Side-chain substitutions in a minibinder against SdhE

A phenylalanine on a loop, next to a glutamate, was the most distinctive residue of the site studied here. The target was the FAD assembly factor SdhE from Commensalibacter, and the binder was a helical miniprotein of 84 residues. All structures and outcomes described here were computed by a model, and none was measured in an experiment.

Target sequence: MVEQKENISSLEARKRRLIYRATHRGTFEADLIIGQFAMMNVPAMTIIEIEDFEKIMELADTDLMLWLTGFEPYPKKIESPVFLSLYHFAQQNKPNKH

Starting binder sequence: PSYKNPENREFYIEYYRAQIRLHKAKLRRLRARLKKASGEERERIIREIRVTAWRIIIYRIHLRRAERGEGDPEEVFQKVEELA

Predicted structure:
Amino acid sequence: MVEQKENISSLEARKRRLIYRATHRGTFEADLIIGQFAMMNVPAMTIIEIEDFEKIMELADTDLMLWLTGFEPYPKKIESPVFLSLYHFAQQNKPNKH
Amino acid sequence: PSYKNPENREFYIEYYRAQIRLHKAKLRRLRARLKKASGEERERIIREIRVTAWRIIIYRIHLRRAERGEGDPEEVFQKVEELA
Repeated sequence: MVEQKENISSLEARKRRLIYRATHRGTFEADLIIGQFAMMNVPAMTIIEIEDFEKIMELADTDLMLWLTGFEPYPKKIESPVFLSLYHFAQQNKPNKH
Repeated sequence: PSYKNPENREFYIEYYRAQIRLHKAKLRRLRARLKKASGEERERIIREIRVTAWRIIIYRIHLRRAERGEGDPEEVFQKVEELA
């Protein structure tokens, strides 16, 4: 036991957990989209954004993927700036037909 | 080709399951090739991985809908074609 053990701030610990959850969704395709978004964006998130992303990570992947692909409209109640950022990221990740 | 006809529904359910299996195997091969690729080959593989992953997403969505008797196989073909 050493005083030099540094406590990770509550916010930094939450960010690490979010990145872990986002990159371990259980399917490659969900990890690819949701995990990539988290790695790029979570480090700079504010506490409000972290709270919103935590709520998103509790949604079922089957529903989340339905909404992120645009196959079905997402429910308005889950809308947040972070959700909209993830949604737009997924749309930009979608391959384009040439 | 409505899923309300049980024979059509069962055919498409089996088709989507098969497509998911095939695309997952393709992803494994592409990811292995990516580890050894560079330059233009690497960029082509990254694009192919993305297309393959999105096709899996679409097939999973439509498989679940078909199991509930919902949707239309024409939507699947159109969505998958949009990715090519």

The binder's second helix made most of the starting contacts, running from the target's Phe28, Glu29 and Pro95 toward that loop residue, Phe71. Each mutant was made from the template, meaning the best design so far, and compared with it.

For the binder carrying Val76Ala, the predicted association with the target was on par with the template. Neither valine nor alanine at this third-helix position kept a steady contact with the target, so trimming the side chain apparently cost nothing. The template was unchanged.

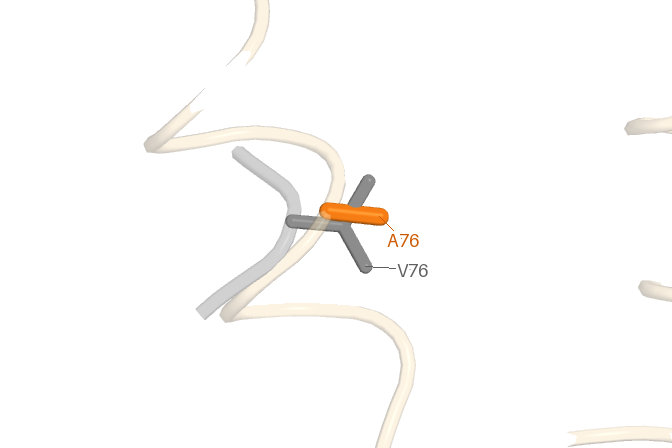
Val76Ala, with the old side chain in gray and the new one in orange; target residues, blue in the close-ups, are too distant to be drawn here. Only one of the repeated predictions is pictured each time, with dashes for its possible hydrogen bonds; the text follows the consensus of the predictions, so the two can differ.

Val51Ile with Ile57Glu made the binder much worse at binding in the prediction, and both were dropped. In the second helix, Val51 had touched the target's Pro95, and Ile57 had rested against its Glu29 and Met65. The mutant could not be placed reliably on the target. A carboxylate beside Glu29 would plausibly be repelled, although neither substitution was tested alone.

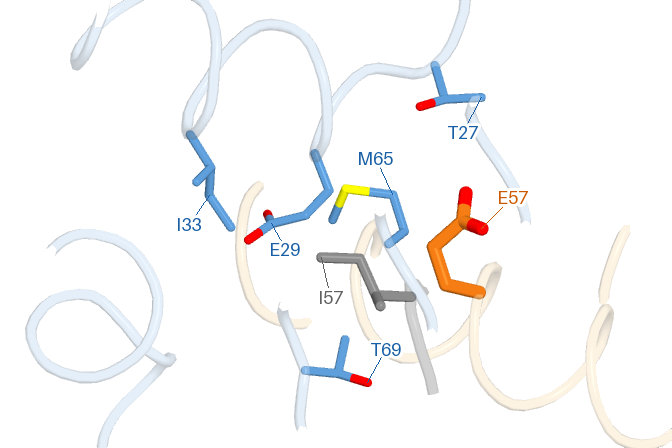
Ile57Glu with the target's Thr27, Glu29, Ile33, Met65 and Thr69.

The complex with the Leu27Tyr and Ile57Phe variant was predicted to be far less tight than the template's, and the pair was discarded. Leu27, in the first helix, had leaned on the target's Phe28, and no dependable binding arrangement emerged for the mutant. Phenylalanine kept position 57 nonpolar, so if that position was responsible, it may have needed isoleucine's shape as well as its hydrophobicity.

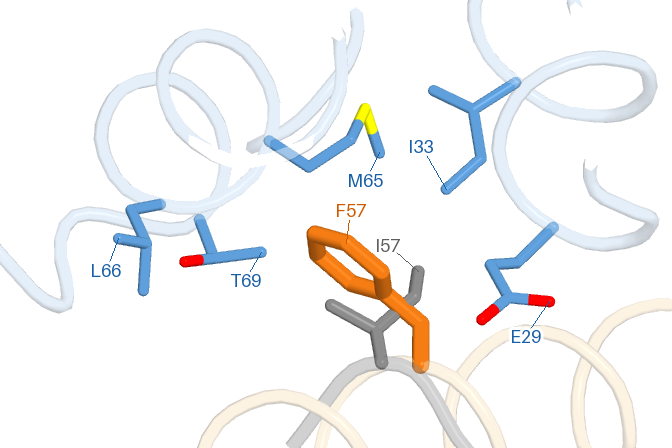
Ile57Phe with the target's Glu29, Ile33, Met65, Leu66 and Thr69.

The sequence containing Arg60Lys and Arg65Val bound with about the same modelled tightness, so the template stayed. Lys60 preserved the salt bridge to the target's Glu29, and Val65 still touched the target's Phe71. The binder shifted, however: its Arg68 paired with the target's Glu72, and its Val76 and Val80 reached Phe71. Meanwhile its Val51 left the target's Pro95, and its Trp54 lost a contact with the target's Ile33 and a hydrogen bond to Asn93. Gains and losses seemed to cancel.

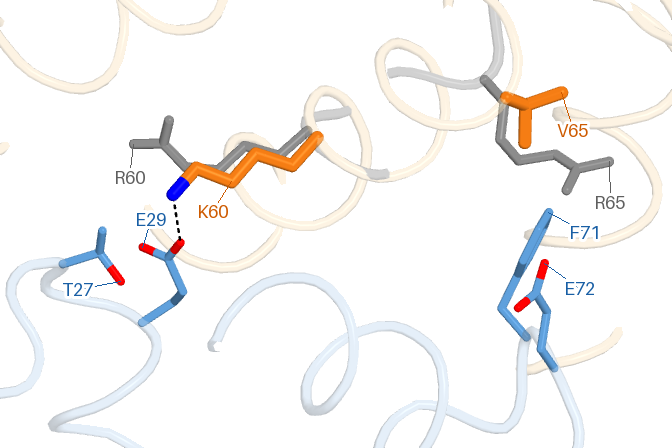
Arg60Lys and Arg65Val with the target's Thr27, Glu29, Phe71 and Glu72.

With Leu27Asn and Trp54Met, the predicted association was strongly disfavored relative to the template, and neither was kept. Trp54, in the second helix, had spread across the target's Ile33, Thr69, Asn93, Lys94 and Pro95, and the mutant had no trustworthy placement. Methionine lacks tryptophan's broad, rigid face, while asparagine is a poor replacement for leucine against the target's Phe28. Either loss could have mattered.

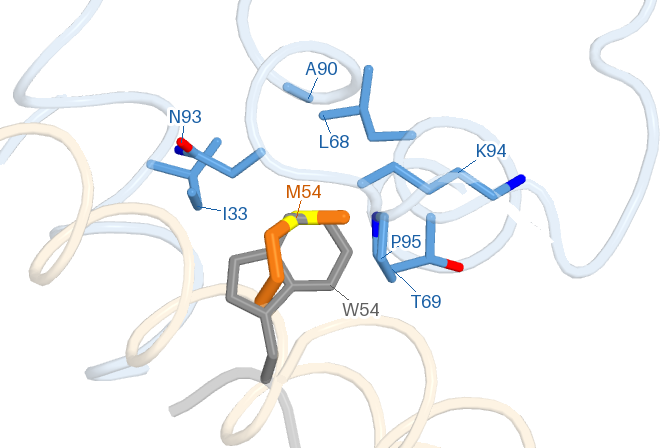
Trp54Met with the target's Ile33, Leu68, Thr69, Ala90, Asn93, Lys94 and Pro95.

Arg50Tyr with Ile61Leu made the computed binding much worse, and the template was retained. Along the second helix, Arg50 had lain against the target's Asn93 and Pro95, and Ile61 against its Leu66 and Phe71. The mutant's position on the target was uncertain. Tyrosine exchanges a flexible cation for a ring with a hydroxyl, and leucine moves the branch point of the side chain, but their effects could not be separated.

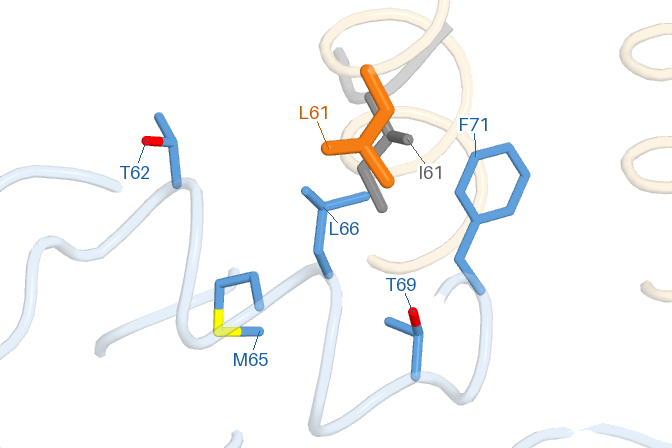
Ile61Leu with the target's Thr62, Met65, Leu66, Thr69 and Phe71.

The complex with the Arg47His and His62Ala variant was predicted to be far tighter, and this mutant became the template. Both positions lay in the second helix. Arg47 had made no steady contact and His47 only grazed the target's Pro95, while Ala62 gave up the histidine's contact with the target's Phe71. Elsewhere, the binder's Ala84 met the target's Lys97, and Trp54 lost its hydrogen bond to the target's Asn93. These contacts did not explain so large a gain, and neither substitution could be credited alone.

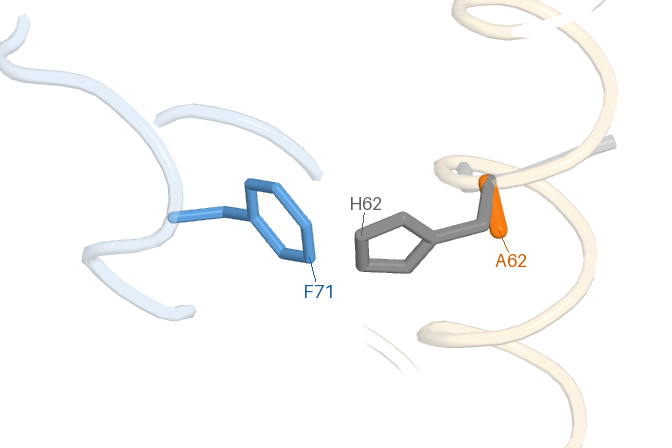
His62Ala with the target's Phe71.

The sequence containing Lys4Ser bound with essentially unchanged predicted tightness and was not adopted. The position lay in a loop near the binder's amino terminus, where neither side chain engaged the target steadily, which probably made the charge dispensable.

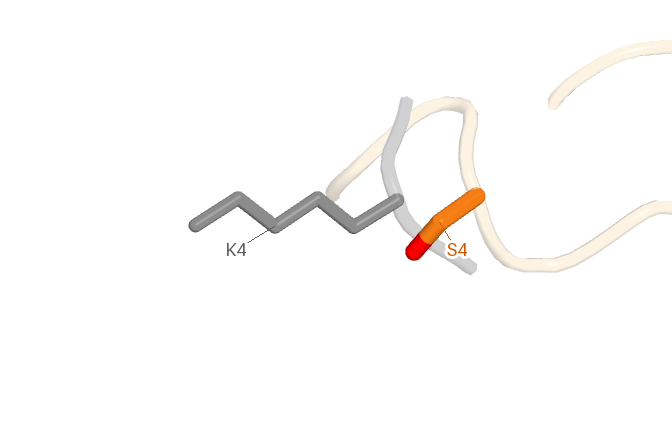
Lys4Ser, with no target residue near enough to be drawn.

For the binder carrying Arg65His, the modelled association was disfavored, so arginine stayed. In this template, Arg65 of the second helix both touched the target's Phe71 and formed a salt bridge with its Glu72. Histidine kept the Phe71 contact but offered Glu72 only a hydrogen bond, and the return of the bond from Trp54 to the target's Asn93 did not compensate. A shorter, mostly neutral side chain likely suited the glutamate less well. Valine had been tolerated here, but in a shifted complex where the binder's Arg68 supplied the charge.

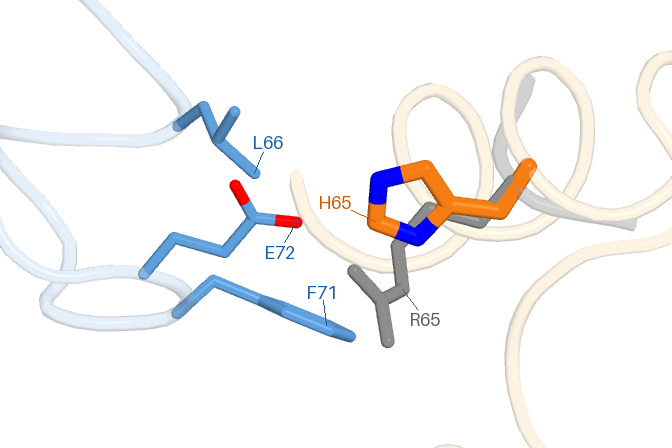
Arg65His with the target's Leu66, Phe71 and Glu72.

Val76Ala, made on the current template, left the predicted binding about the same and was not kept. Neither side chain held a steady target contact. The binder's Trp54 regained its hydrogen bond to the target's Asn93, and its Glu82 traded a backbone hydrogen bond with the target's Lys97 for a salt bridge with Lys94, to no evident net effect.

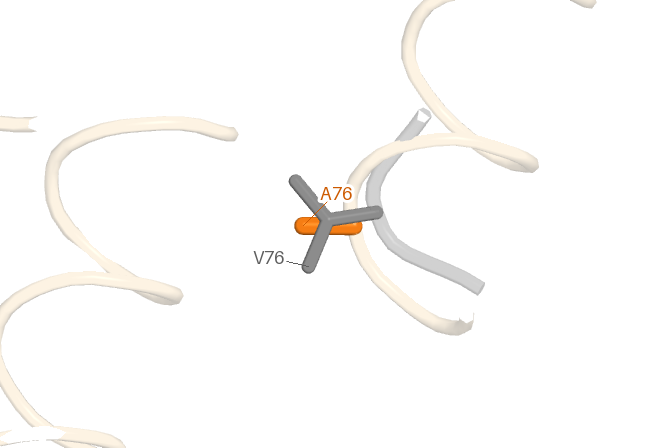
Val76Ala, with no target residue within drawing range.

The complex with the Ala53Gly and Leu83Tyr variant was computed to be far less tight, and both were set aside. Ala53, in the second helix, had fitted against the target's Phe28 and Glu29, and Leu83, in the third, against its Lys94 and Pro95. No reliable complex emerged. Glycine removes a methyl group and tends to destabilize helices, and tyrosine might have crowded the neighboring target residues.

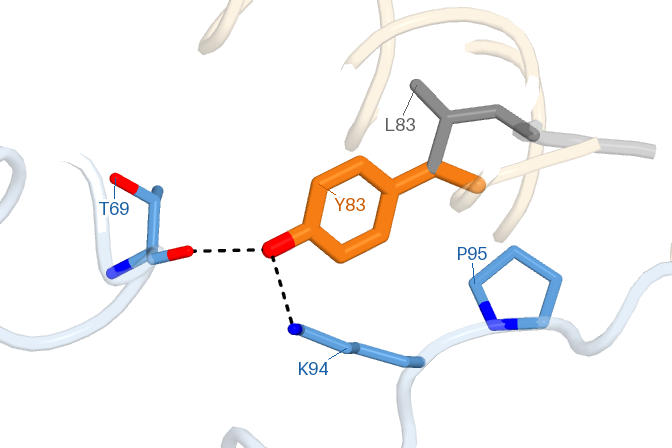
Leu83Tyr with the target's Thr69, Lys94 and Pro95.

The sequence containing Arg50Phe and Leu83Asn bound more tightly in the prediction and became the template. Arg50 had by then touched only the target's Pro95, whereas Phe50 settled among its Leu32, Ile33, Gln36, Phe89 and Asn93. Asn83 gave up the leucine's contacts. The binder's Trp54 moved from the target's Pro95 to its Leu68, and Ile61 reached the target's Met65 and Thr69, while the binder's Arg64 and Glu82 lost contacts.

Covering a largely nonpolar patch with a ring was a plausible source of the gain, though the substitutions came together. The earlier loss with tyrosine at position 50 might have reflected its hydroxyl, the accompanying Ile61Leu or the different template.

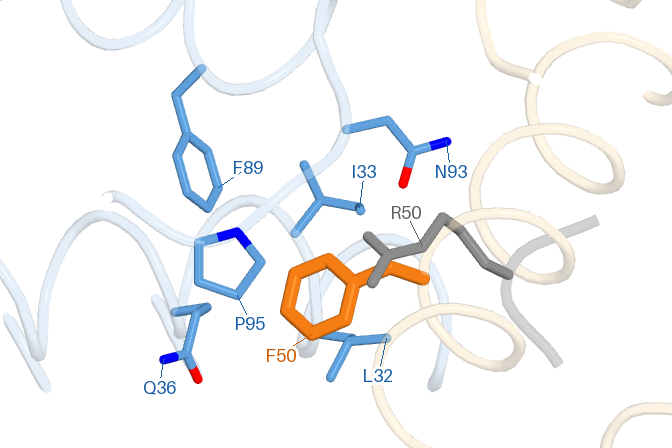
Arg50Phe with the target's Leu32, Ile33, Gln36, Phe89, Asn93 and Pro95.

With Ile57His and Lys79Ile, the predicted association was strongly disfavored, and the template stood. Lys79, in the third helix, had touched the target's Phe71 and hydrogen-bonded to the backbone of its Thr69 and Gly70, which an isoleucine side chain cannot do. Histidine put a polar ring where Ile57 had met the target's Glu29 and Met65. As with the other replacements of Ile57, no convincing placement emerged, but a second substitution again clouded the cause.

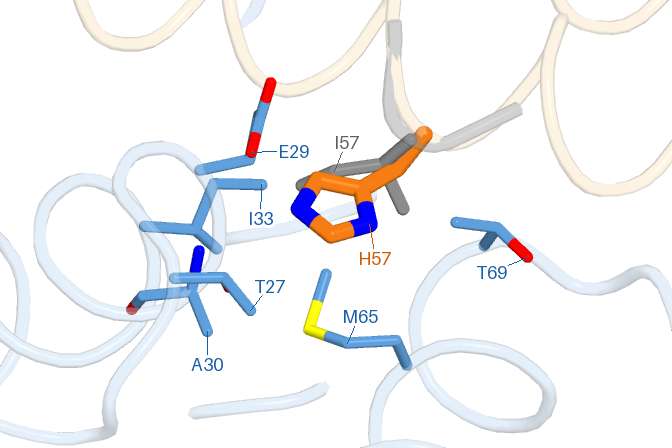
Ile57His with the target's Thr27, Glu29, Ala30, Ile33, Met65 and Thr69.

Phe50Thr with Arg65Trp made the modelled binding much worse, and neither was carried forward. The mutant could not be positioned with any certainty. Threonine was probably too small to cover the target's patch around Leu32 and Ile33, and tryptophan could not replace the salt bridge to the target's Glu72.

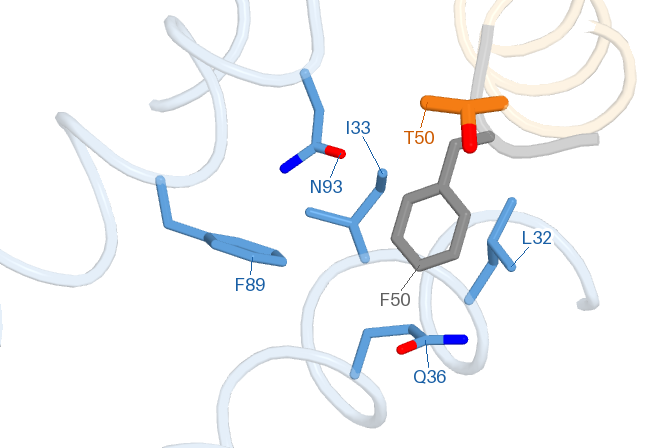
Phe50Thr with the target's Leu32, Ile33, Gln36, Phe89 and Asn93.

The complex with the Val51Ser and Ile56His variant was predicted to be far less tight and was rejected. In the second helix, Val51 had only brushed the target's Asn93, while Ile56 had lain against its Glu29. The mutant's placement was unreliable. Both substitutions made nonpolar side chains polar, possibly leaving the interface less well shielded from water.

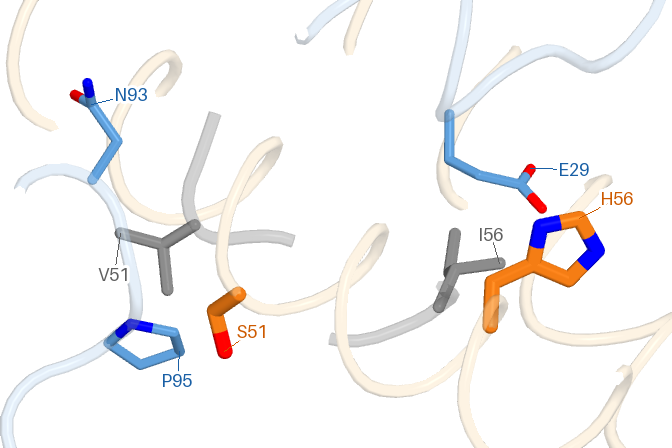
Val51Ser and Ile56His with the target's Glu29, Asn93 and Pro95.

The sequence containing Ile58Asp bound far more loosely in the prediction, so isoleucine stayed. Ile58, in the second helix, had rested on the target's Phe71, and the mutant found no dependable arrangement. Here a single substitution was responsible. Aspartate likely lost the nonpolar contact and placed a charge, costly to strip of water, against the aromatic ring.

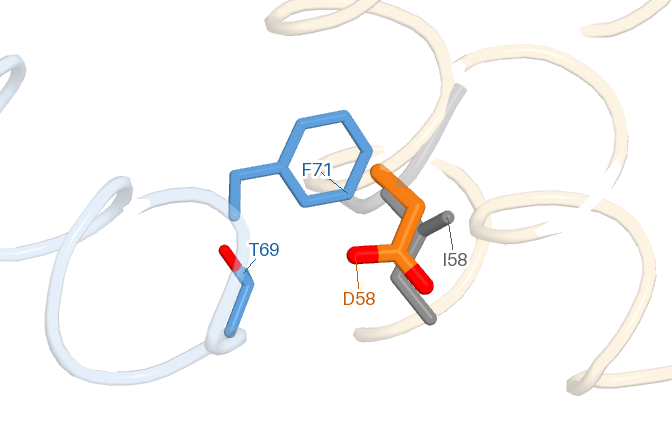
Ile58Asp with the target's Thr69 and Phe71.

For the binder carrying Val76Ala on this template, the predicted association was favored, and the substitution was kept. Val76 now lay against the target's Phe71, which alanine only skimmed. The binder's Trp54 gained the target's Gln91 and Pro95 but left Leu68, and Arg55 also reached Pro95. Phe50 lost the target's Phe89, and Ile61 its Met65. The smaller side chain may have let the binder settle differently, which would explain why the same substitution had been neutral when Val76 made no steady contact.

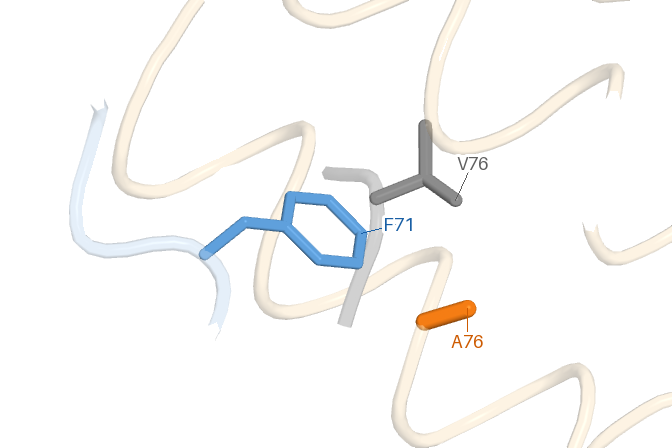
Val76Ala with the target's Phe71, the old binder laid onto the new pose.

This mutant was the best design overall, carrying Arg47His, Arg50Phe, His62Ala, Val76Ala and Leu83Asn. It was predicted to bind far better than the starting binder, with a confidently modelled interface in which Asn83 now hydrogen-bonded to the target's Lys94.

Final binder sequence: PSYKNPENREFYIEYYRAQIRLHKAKLRRLRARLKKASGEERERIIHEIFVTAWRIIIYRIALRRAERGEGDPEEAFQKVEENA

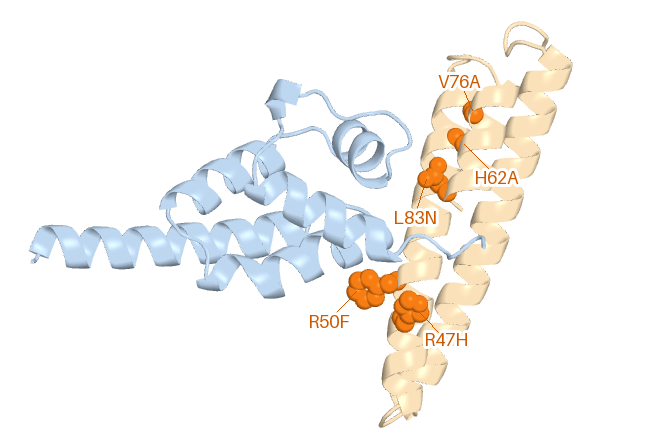
The whole final complex, with the target in pale blue, the binder in pale orange and the side chains that differ from the start as orange spheres.

The predictions favored a largely nonpolar second helix with well-placed positive charges. On the binder, that meant phenylalanine at position 50 over the target's Leu32 and Ile33, tryptophan at 54 between its Thr69 and Pro95, isoleucine at 57 against its Met65, and leucine at 27 against its Phe28. The target's Phe71 was best served by the binder's Ile58 and Ile61, with small alanines at 62 and 76. Its glutamates suited cations: arginine or lysine at binder position 60 for Glu29, and Arg65, joined by Lys79, for Glu72.

The clearest things to avoid were an acid at binder position 58 and histidine in place of Arg65. Replacing Ile57 or Trp54, putting glycine at 53 and making positions 51 and 56 polar were also disfavored, though only in paired substitutions. Small side chains near the target's Phe71 deserved a fresh test whenever the template changed, since their predicted value could depend on how the rest of the binder sat.